Nanobody substitutions at an interface with barstar

The starting design is a nanobody modelled against barstar from Micrococcaceae, an inhibitor of the ribonuclease barnase. All structures and changes in binding described here come from computation, and none was checked by experiment.

Target sequence: MRFVEARDVEAEIEAQCDEAQESGKLPLPVYPEPTKDDLMRAFARRLSFPSYFGRNLDAFADAMRDFTYAMTGPSTIILGEHEDMQGTDTMAAVEEILAETEDQASSVFPLEVVVVRAPRA

Starting nanobody: QVQLVESGGGLVQAGGSLRLSCAASGSLSNILVTGWYRQAPGKQRELVAAISGSGITGYADSVKGRFTISRDNAKNTVYLQMNSLKPGDTAVYYCNLAQRRDGARVNYWGQGTQVTVSS

Structure prediction before any mutation:
């Protein structure tokens, strides 16, 4: 899992999406969200989680595993960190789940995760 | 709403061949991918081969050149031809089908079929 620092997080997300496309990968951008609930909703929308998704971290881990079973080709998730999520236990748990998902994804359709964040003060 | 039934497993000597079948029934629209997974005792379930709705195939490095995935759309059946079997291929093989329903990704799993490769 890669971390990228950028002052303009959304502009860097777009650059990472362009890089993924040029490499023949499906870009899956998740833009910055200020709360856990909004972040979980953003993942559910981008990755097409089932309607029963409960928007909590245990449900997120399960949904990420199921996402890997539904992959149709190599993919890159590009997660933008919102400043209000910086240093939170929630963001740490999301990153850990994504790192585990990246490691568990099959080499048949590999998954790369990129986290884009602003420099810390 | 989708049922998957695996068949074709069994006991085979190293160097032998088996063909697994995954017959799908139920509401079979908007199929994203069908894949064969395997799980050996004490190991995590791993994807072995996949075929997308458009017919794109992919294989794990450990089975490339030995295993072939194929689909018969008329029978709604996906096959895994396994040649040059090795004891390390011993596992329960599971069929998975991923479908898009109402904007969401949904996975279905079969019950599994045992493959045992003796030396």
């Amino acid at each position: 899992m890669r971390f990228v620092e950028a002052r303009d997080v959304e502009a860097e997300i777009e650059a990472q999406c362009d890089e993924a496309q040029e490499s023949g990968k499906l870009p899956l951008p998740v833009y910055p969200e200020p709360t856990k609930d909004d972040l979980m909703r953003a993942f559910a929308r981008r990755l097409s989680f089932p309607s029963y998704f409960g928007r909590n971290l245990d449900a997120f881990a399960d949904a990420m595993r199921d996402f890997t079973y539904a992959m149709t080709g190599p993919s890159t998730i590009i997660l933008g960190e919102h400043e209000d999520m910086q240093g939170t236990d929630t963001m740490a748990a999301v990153e850990e789940i994504l790192a585990e998902t990246e490691d568990q994804a099959s080499s048949v359709f590999p998954l790369e995760v990129v986290v884009v964040r602003a420099p810390r003060a | 709403q989708v049922q998957l039934v695996e068949s074709g497993g069994g006991l085979v000597q190293a160097g032998g061949s088996l063909r697994l079948s995954c017959a799908a029934s139920g509401s079979l629209s908007n199929i994203l991918v069908t894949g064969w997974y395997r799980q050996a005792p004490g190991k995590q379930r791993e994807l072995v081969a996949a075929i997308s709705g458009s017919g794109i195939t992919g294989y794990a490095d450990s089975v490339k050149g030995r295993f072939t995935i194929s689909r018969d759309n008329a029978k709604n059946t996906v096959y895994l031809q396994m040649n040059s079997l090795k004891p390390g291929d011993t596992a329960v093989y599971y069929c998975n089908l991923a479908q898009r329903r109402d904007g969401a990704r949904v996975n279905y799993w079969g019950q599994g079929t045992q493959v045992t490769v003796s030396s």

Residues are numbered sequentially along each chain, without an antibody numbering scheme. The nanobody sits over a target helix bearing D66, Y69 and A70. Its framework residues Y37 and W109 rest against Y69, while V33 in CDR1 and A98 in CDR3 meet A70. From CDR3, N107 hydrogen-bonds to the backbone of target D66, and R100 and R105 bond to S48 in a neighbouring target loop. Elsewhere, binder L32 touches target T72, binder L47 covers target S106 and V108, and binder A50 meets target F109.

Every substitution is in the nanobody. Each design is made from and compared with the reference, the best design so far, which is initially the starting one.

What does V33K do in CDR1? Result: It is predicted to boost binding greatly. Valine touches only target A70, whereas lysine hydrogen-bonds to the backbone of target Y69 and lies along M71, T72 and F109. Binder Y37 also gains a bond to the Y69 backbone, although binder R105 loses one to target L47. Lysine probably suits this spot because its long stem can pack while its amine reaches a carbonyl near the end of the helix. This design becomes the reference.

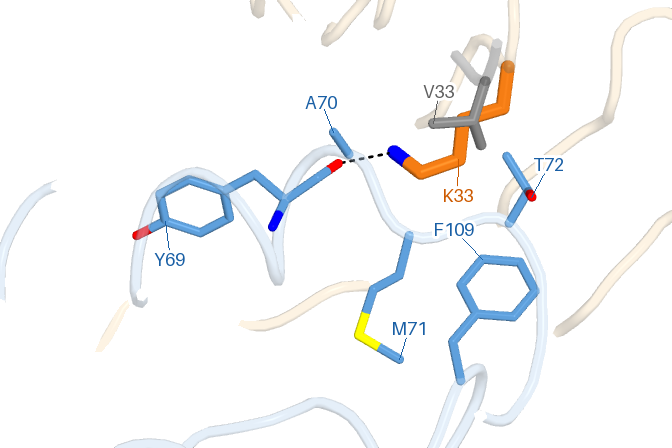
V33K beside target Y69, A70, M71, T72 and F109, with the old side chain in gray, the new one in orange and target residues in blue. Throughout, dashed lines are the polar contacts of just the one model drawn; the description keeps to bonds found in a majority of the models.

How does S52I+Y59I in CDR2 fare? Result: It is a better predicted binder. S52 has no lasting contact, but isoleucine there settles against target T72 and F109, while binder K33 shifts from target M71 and T72 toward A70. Position 59 only grazes target V108 with either side chain. The added hydrophobic packing is a plausible cause, though neither substitution is tested alone. Both are carried into the new reference.

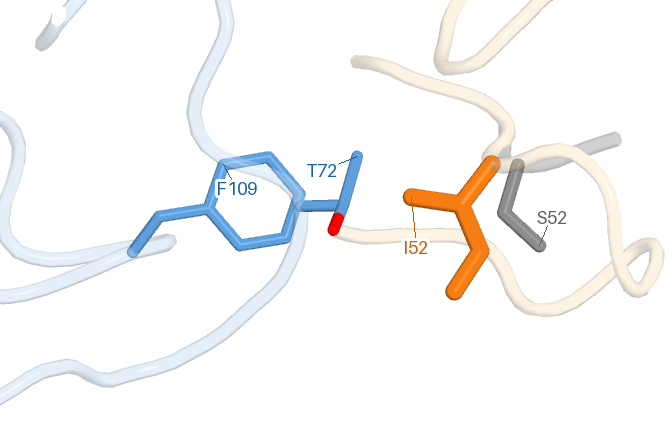
S52I with target T72 and F109.

What follows from A104G in CDR3? Result: The substitution is predicted to be tolerated, with no clear gain. Alanine and glycine both skim target S48, F49 and P50, so the methyl group seems to contribute little. The reference is unchanged.

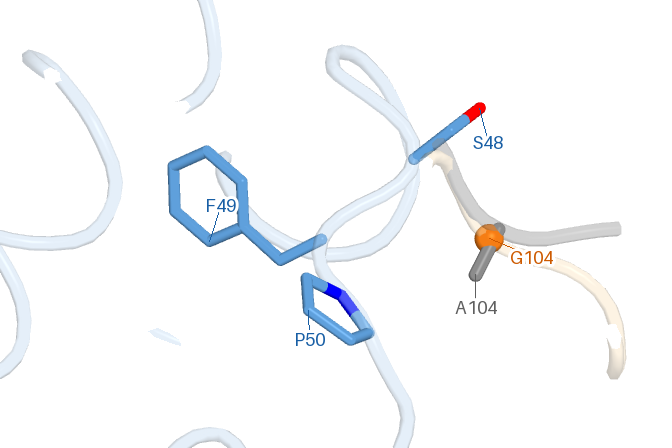
A104G near target S48, F49 and P50.

What happens with A50Y in CDR2? Result: The modelled interface deteriorates sharply. Alanine sits against target F109, and with tyrosine the complex cannot be modelled reliably. The space beside F109 probably accommodates a methyl group but not an aromatic ring. The reference keeps A50.

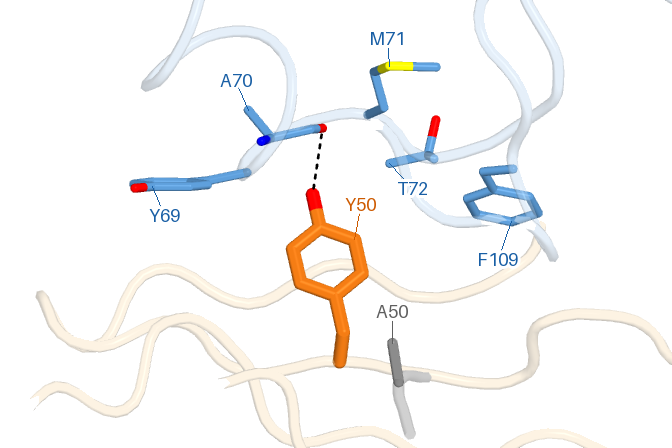
A50Y among target Y69, A70, M71, T72 and F109.

What is the effect of A98I+G103T in CDR3? Result: The pair is predicted to be very damaging. I98 adds target Y69 to alanine's contact with A70, and T103 keeps glycine's backbone bond to target S48. Binder K33 gains a bond to target M71, but binder Y37 loses its bond to Y69 and binder I52 leaves F109. Extra bulk against the helix may displace neighbouring contacts, though either substitution could be responsible. Neither is kept.

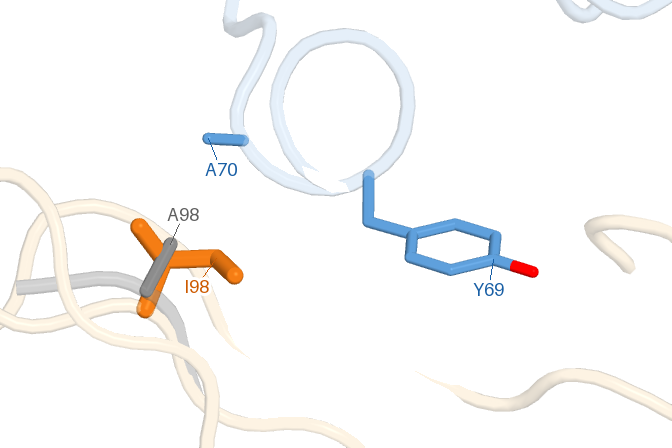
A98I against target Y69 and A70.

How does I52L compare? Result: Predicted binding is essentially unchanged. Leucine covers target T72 and F109 as isoleucine does, and binder K33 trades target A70 for T72. This patch apparently accepts either shape of hydrophobic side chain. The reference retains I52.

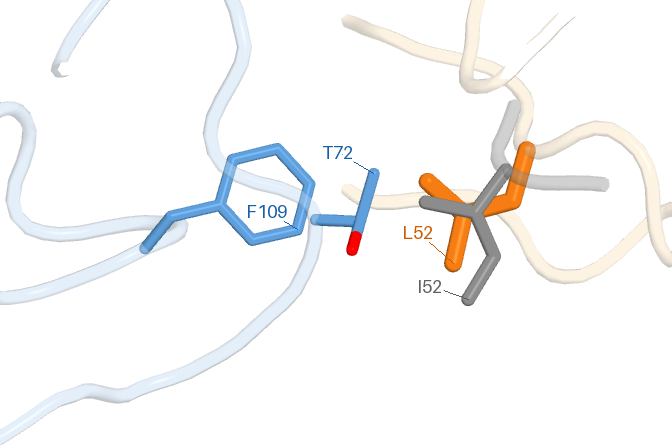
I52L beside target T72 and F109.

What does G58M+G103T do? Result: It is a much poorer predicted binder. In the reference, G58 in CDR2 lies at the edge of target V108 and G103 bonds to target S48 through its backbone, but the variant has no dependable placement. Replacing glycine can cause crowding or strain a turn. G103T has now appeared in two unfavorable pairs, which makes it suspect without clearing G58M. Both glycines stay.

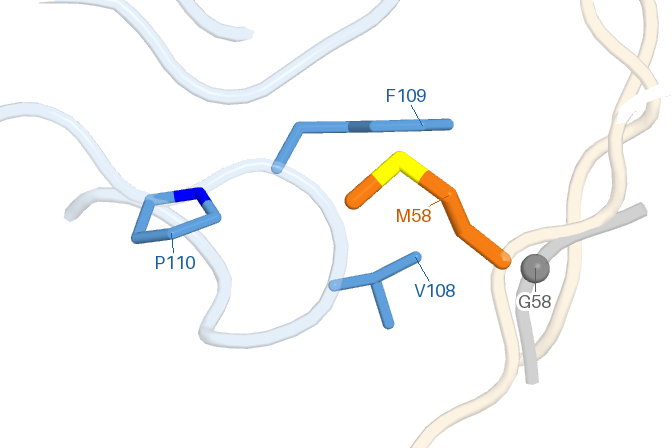
G58M laid onto the reference pose, near target V108, F109 and P110.

What comes of A104G+R105I in CDR3? Result: The modelled interface improves. G104 still only brushes the target loop. I105 keeps arginine's main-chain bond and packing with target S48 but gives up F67 and A70. Binder G103 gains a main-chain bond with target S51 and binder K33 bonds to the backbone of target M71, while binder I52 loses F109. Since A104G alone makes little difference, R105I is the likelier cause, perhaps by letting CDR3 settle along the target loop. This pair enters the reference.

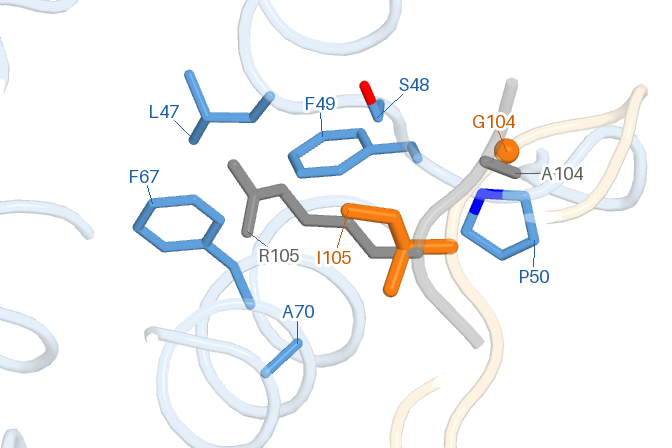
A104G+R105I with target L47, S48, F49, P50, F67 and A70.

How does N107S in CDR3 perform? Result: It is predicted to diminish binding. Asparagine hydrogen-bonds to the backbone of target D66, whereas serine merely grazes target Y69. Serine is probably too short to make that bond, and a new contact between binder K33 and target M71 does not appear to compensate. N107 remains.

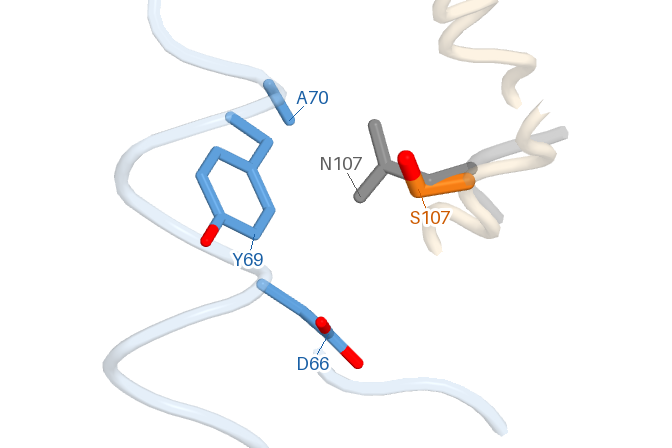
N107S near target D66, Y69 and A70.

What is the outcome of G104L+I105Y? Result: The combination is predicted to be very harmful. L104 presses on target S48, P50 and S51, and Y105 reaches target F67 and A70 as well as S48. However, the main-chain bond from position 105 to S48 disappears, and binder G103 exchanges its bond with S51 for one with S48. The larger side chains seem to add packing at the expense of backbone pairing. The reference stands.

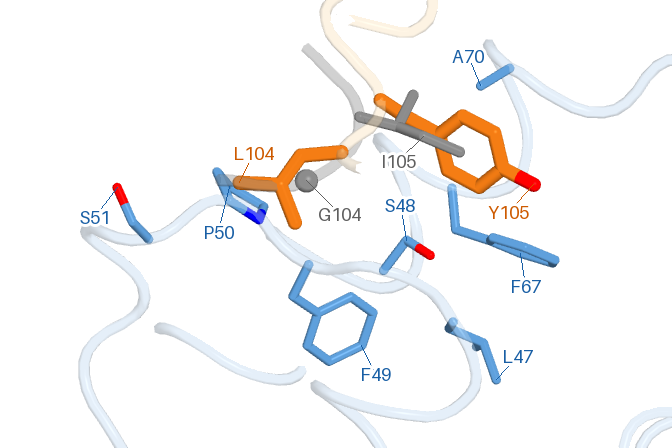
G104L+I105Y with target L47, S48, F49, P50, S51, F67 and A70.

What about I105T+N107H? Result: Predicted binding falls steeply. The original residues bond to the backbones of target S48 and D66, respectively, and the variant yields no trustworthy complex. Threonine is more polar than isoleucine, and histidine is bulkier than asparagine, but their effects cannot be separated. Neither is adopted.

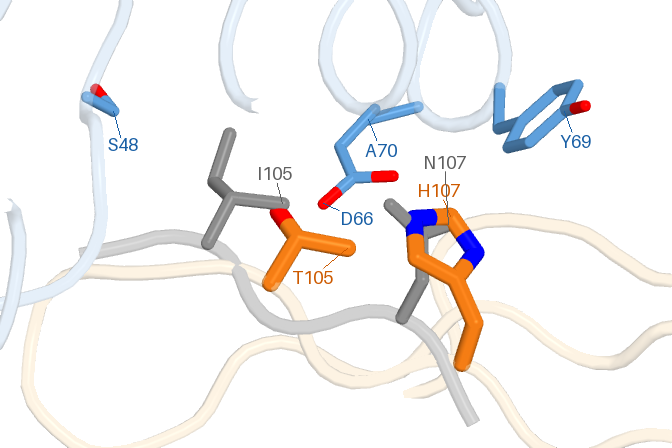
I105T+N107H near target S48, D66, Y69 and A70.

How does G58V+G103L fare? Result: These substitutions are predicted to be severely damaging. G58 borders target V108 and G103 pairs with the backbone of target S51. With both replaced, the nanobody's position becomes uncertain. At least one site probably needs glycine's small size or flexibility, so the reference keeps both.

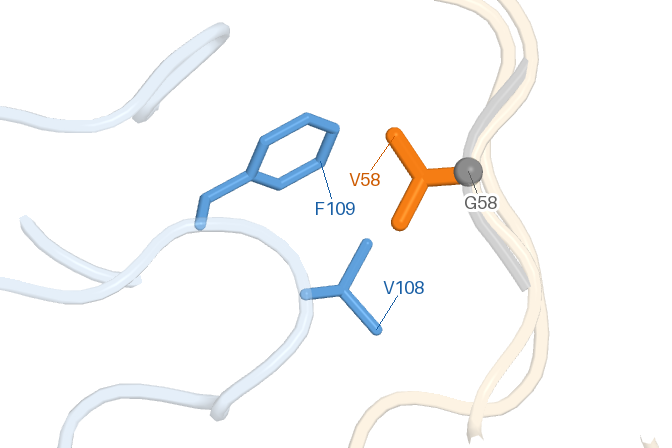
G58V laid onto the reference pose, beside target V108 and F109.

What does I59H do in CDR2? Result: It is predicted to be harmless, though no more helpful than isoleucine. Both side chains make only glancing contact with target V108. Binder I52 regains target F109 without an evident benefit, and the reference is unchanged.

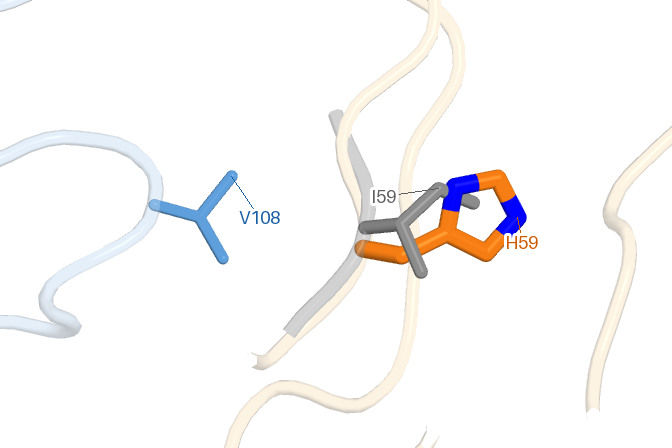
I59H next to target V108.

And I59M at the same position? Result: The modelled interface is about as good as before. Methionine also just brushes target V108. Branched, aromatic and flexible side chains fare alike here, suggesting a peripheral position. I59 stays.

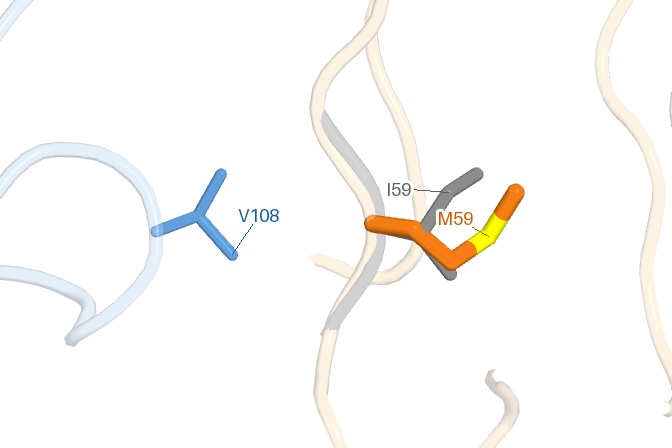
I59M next to target V108.

What follows from I52S+G104R? Result: This is a far poorer predicted binder. Serine gives up isoleucine's contact with target T72. R104 bonds to the backbone of target F49 and lies against P50, yet the bonds from binder K33 to target M71 and from binder G103 to target S51 vanish. Lost packing in CDR2 and crowding in CDR3 may both contribute. The pair is set aside.

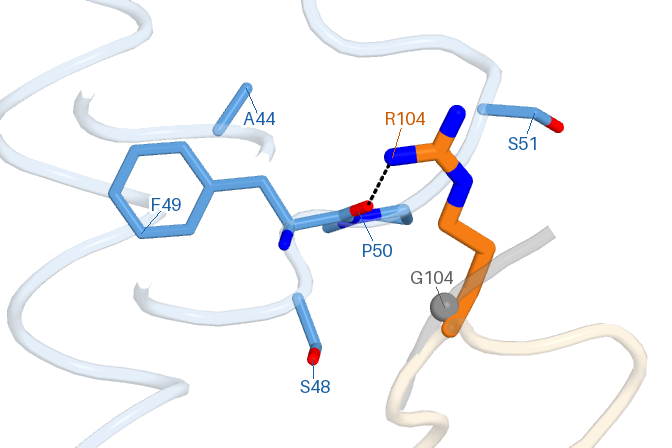
G104R with target A44, S48, F49, P50 and S51.

What is the effect of K33G in CDR1? Result: It is predicted to diminish binding drastically. Lysine bonds to the backbones of target Y69 and M71 and rests against A70 and F109. Glycine has no side chain to do this, and no reliable binding arrangement emerges. Together with V33K, this points to lysine as an anchor, and it stays in the reference.

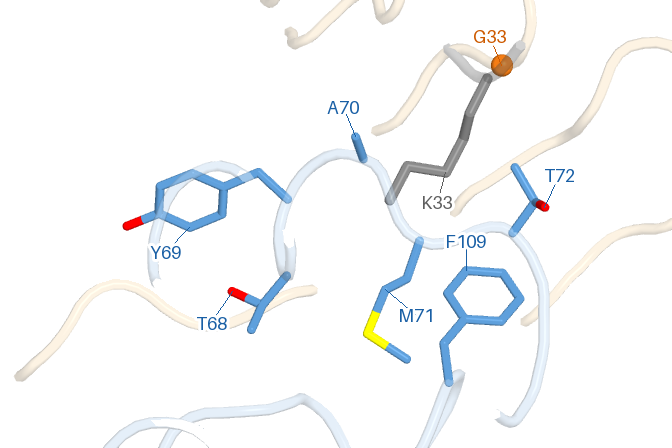
K33G laid onto the reference pose, with target T68, Y69, A70, M71, T72 and F109.

How does I52L+N107K compare? Result: The modelled interface deteriorates badly. The reference has I52 against target T72 and N107 bonded to target D66, but the variant is too uncertain for contacts to be assigned. I52L was tolerated in an earlier reference, so N107K is the likelier cause. Lysine may be too long to replace asparagine's backbone bond, even beside an acidic residue. Neither substitution is carried forward.

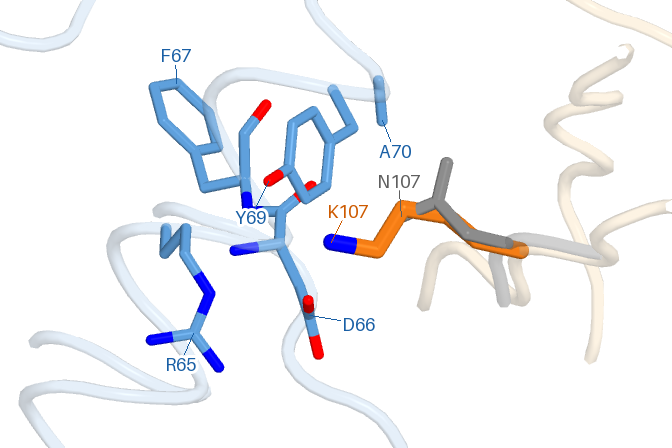
N107K laid onto the reference pose, near target R65, D66, F67, Y69 and A70.

What happens with I52V+I105Y? Result: The pair is predicted to be harmful. V52 touches target F109 as well as T72. Y105 spreads over target S48, D66, F67 and A70 and bonds to the F67 backbone, but loses the main-chain bond with S48. Binder K33, R100 and G103 also lose bonds to target M71, S48 and S51, respectively. As in the other design containing Y105, the ring may disturb the loop pairing, though valine's share is unknown. The reference holds.

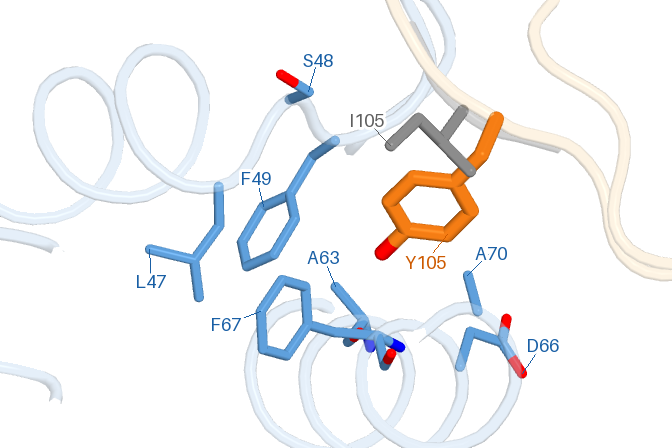
I105Y with target L47, S48, F49, A63, D66, F67 and A70.

The best design overall is V33K+S52I+Y59I+A104G+R105I. It is a far better predicted binder than the starting nanobody, and its interface is modelled with confidence.

Final nanobody: QVQLVESGGGLVQAGGSLRLSCAASGSLSNILKTGWYRQAPGKQRELVAAIIGSGITGIADSVKGRFTISRDNAKNTVYLQMNSLKPGDTAVYYCNLAQRRDGGIVNYWGQGTQVTVSS

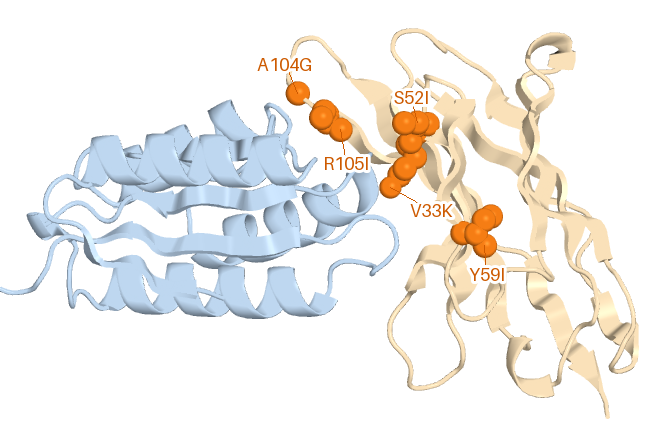
The final complex, with the target in pale blue, the binder in pale orange and side chains that differ from the start as orange spheres.

For this target, the predictions favor a binder that satisfies exposed backbone groups. Binder K33 has the clearest support, reaching target Y69 and M71, and asparagine at binder position 107 suits the D66 backbone. Along the target's S48 to S51 loop, they favor G103, glycine or alanine at 104 and isoleucine at 105, with R100 bonding to S48.

Around these bonds, the favored models keep binder Y37 and W109 against target Y69, small alanines at binder positions 50 and 98, and a hydrophobic side chain such as isoleucine or leucine at 52 beside target T72. Binder position 59 accepts varied chemistry. The predictions argue against an aromatic ring at 50 and against removing K33 or shortening N107. Less certainly, because the evidence comes from paired substitutions, they discourage added bulk at 58, 98, 103 and 104, and tyrosine at 105. Extra packing is not predicted to pay when existing backbone bonds are lost with it.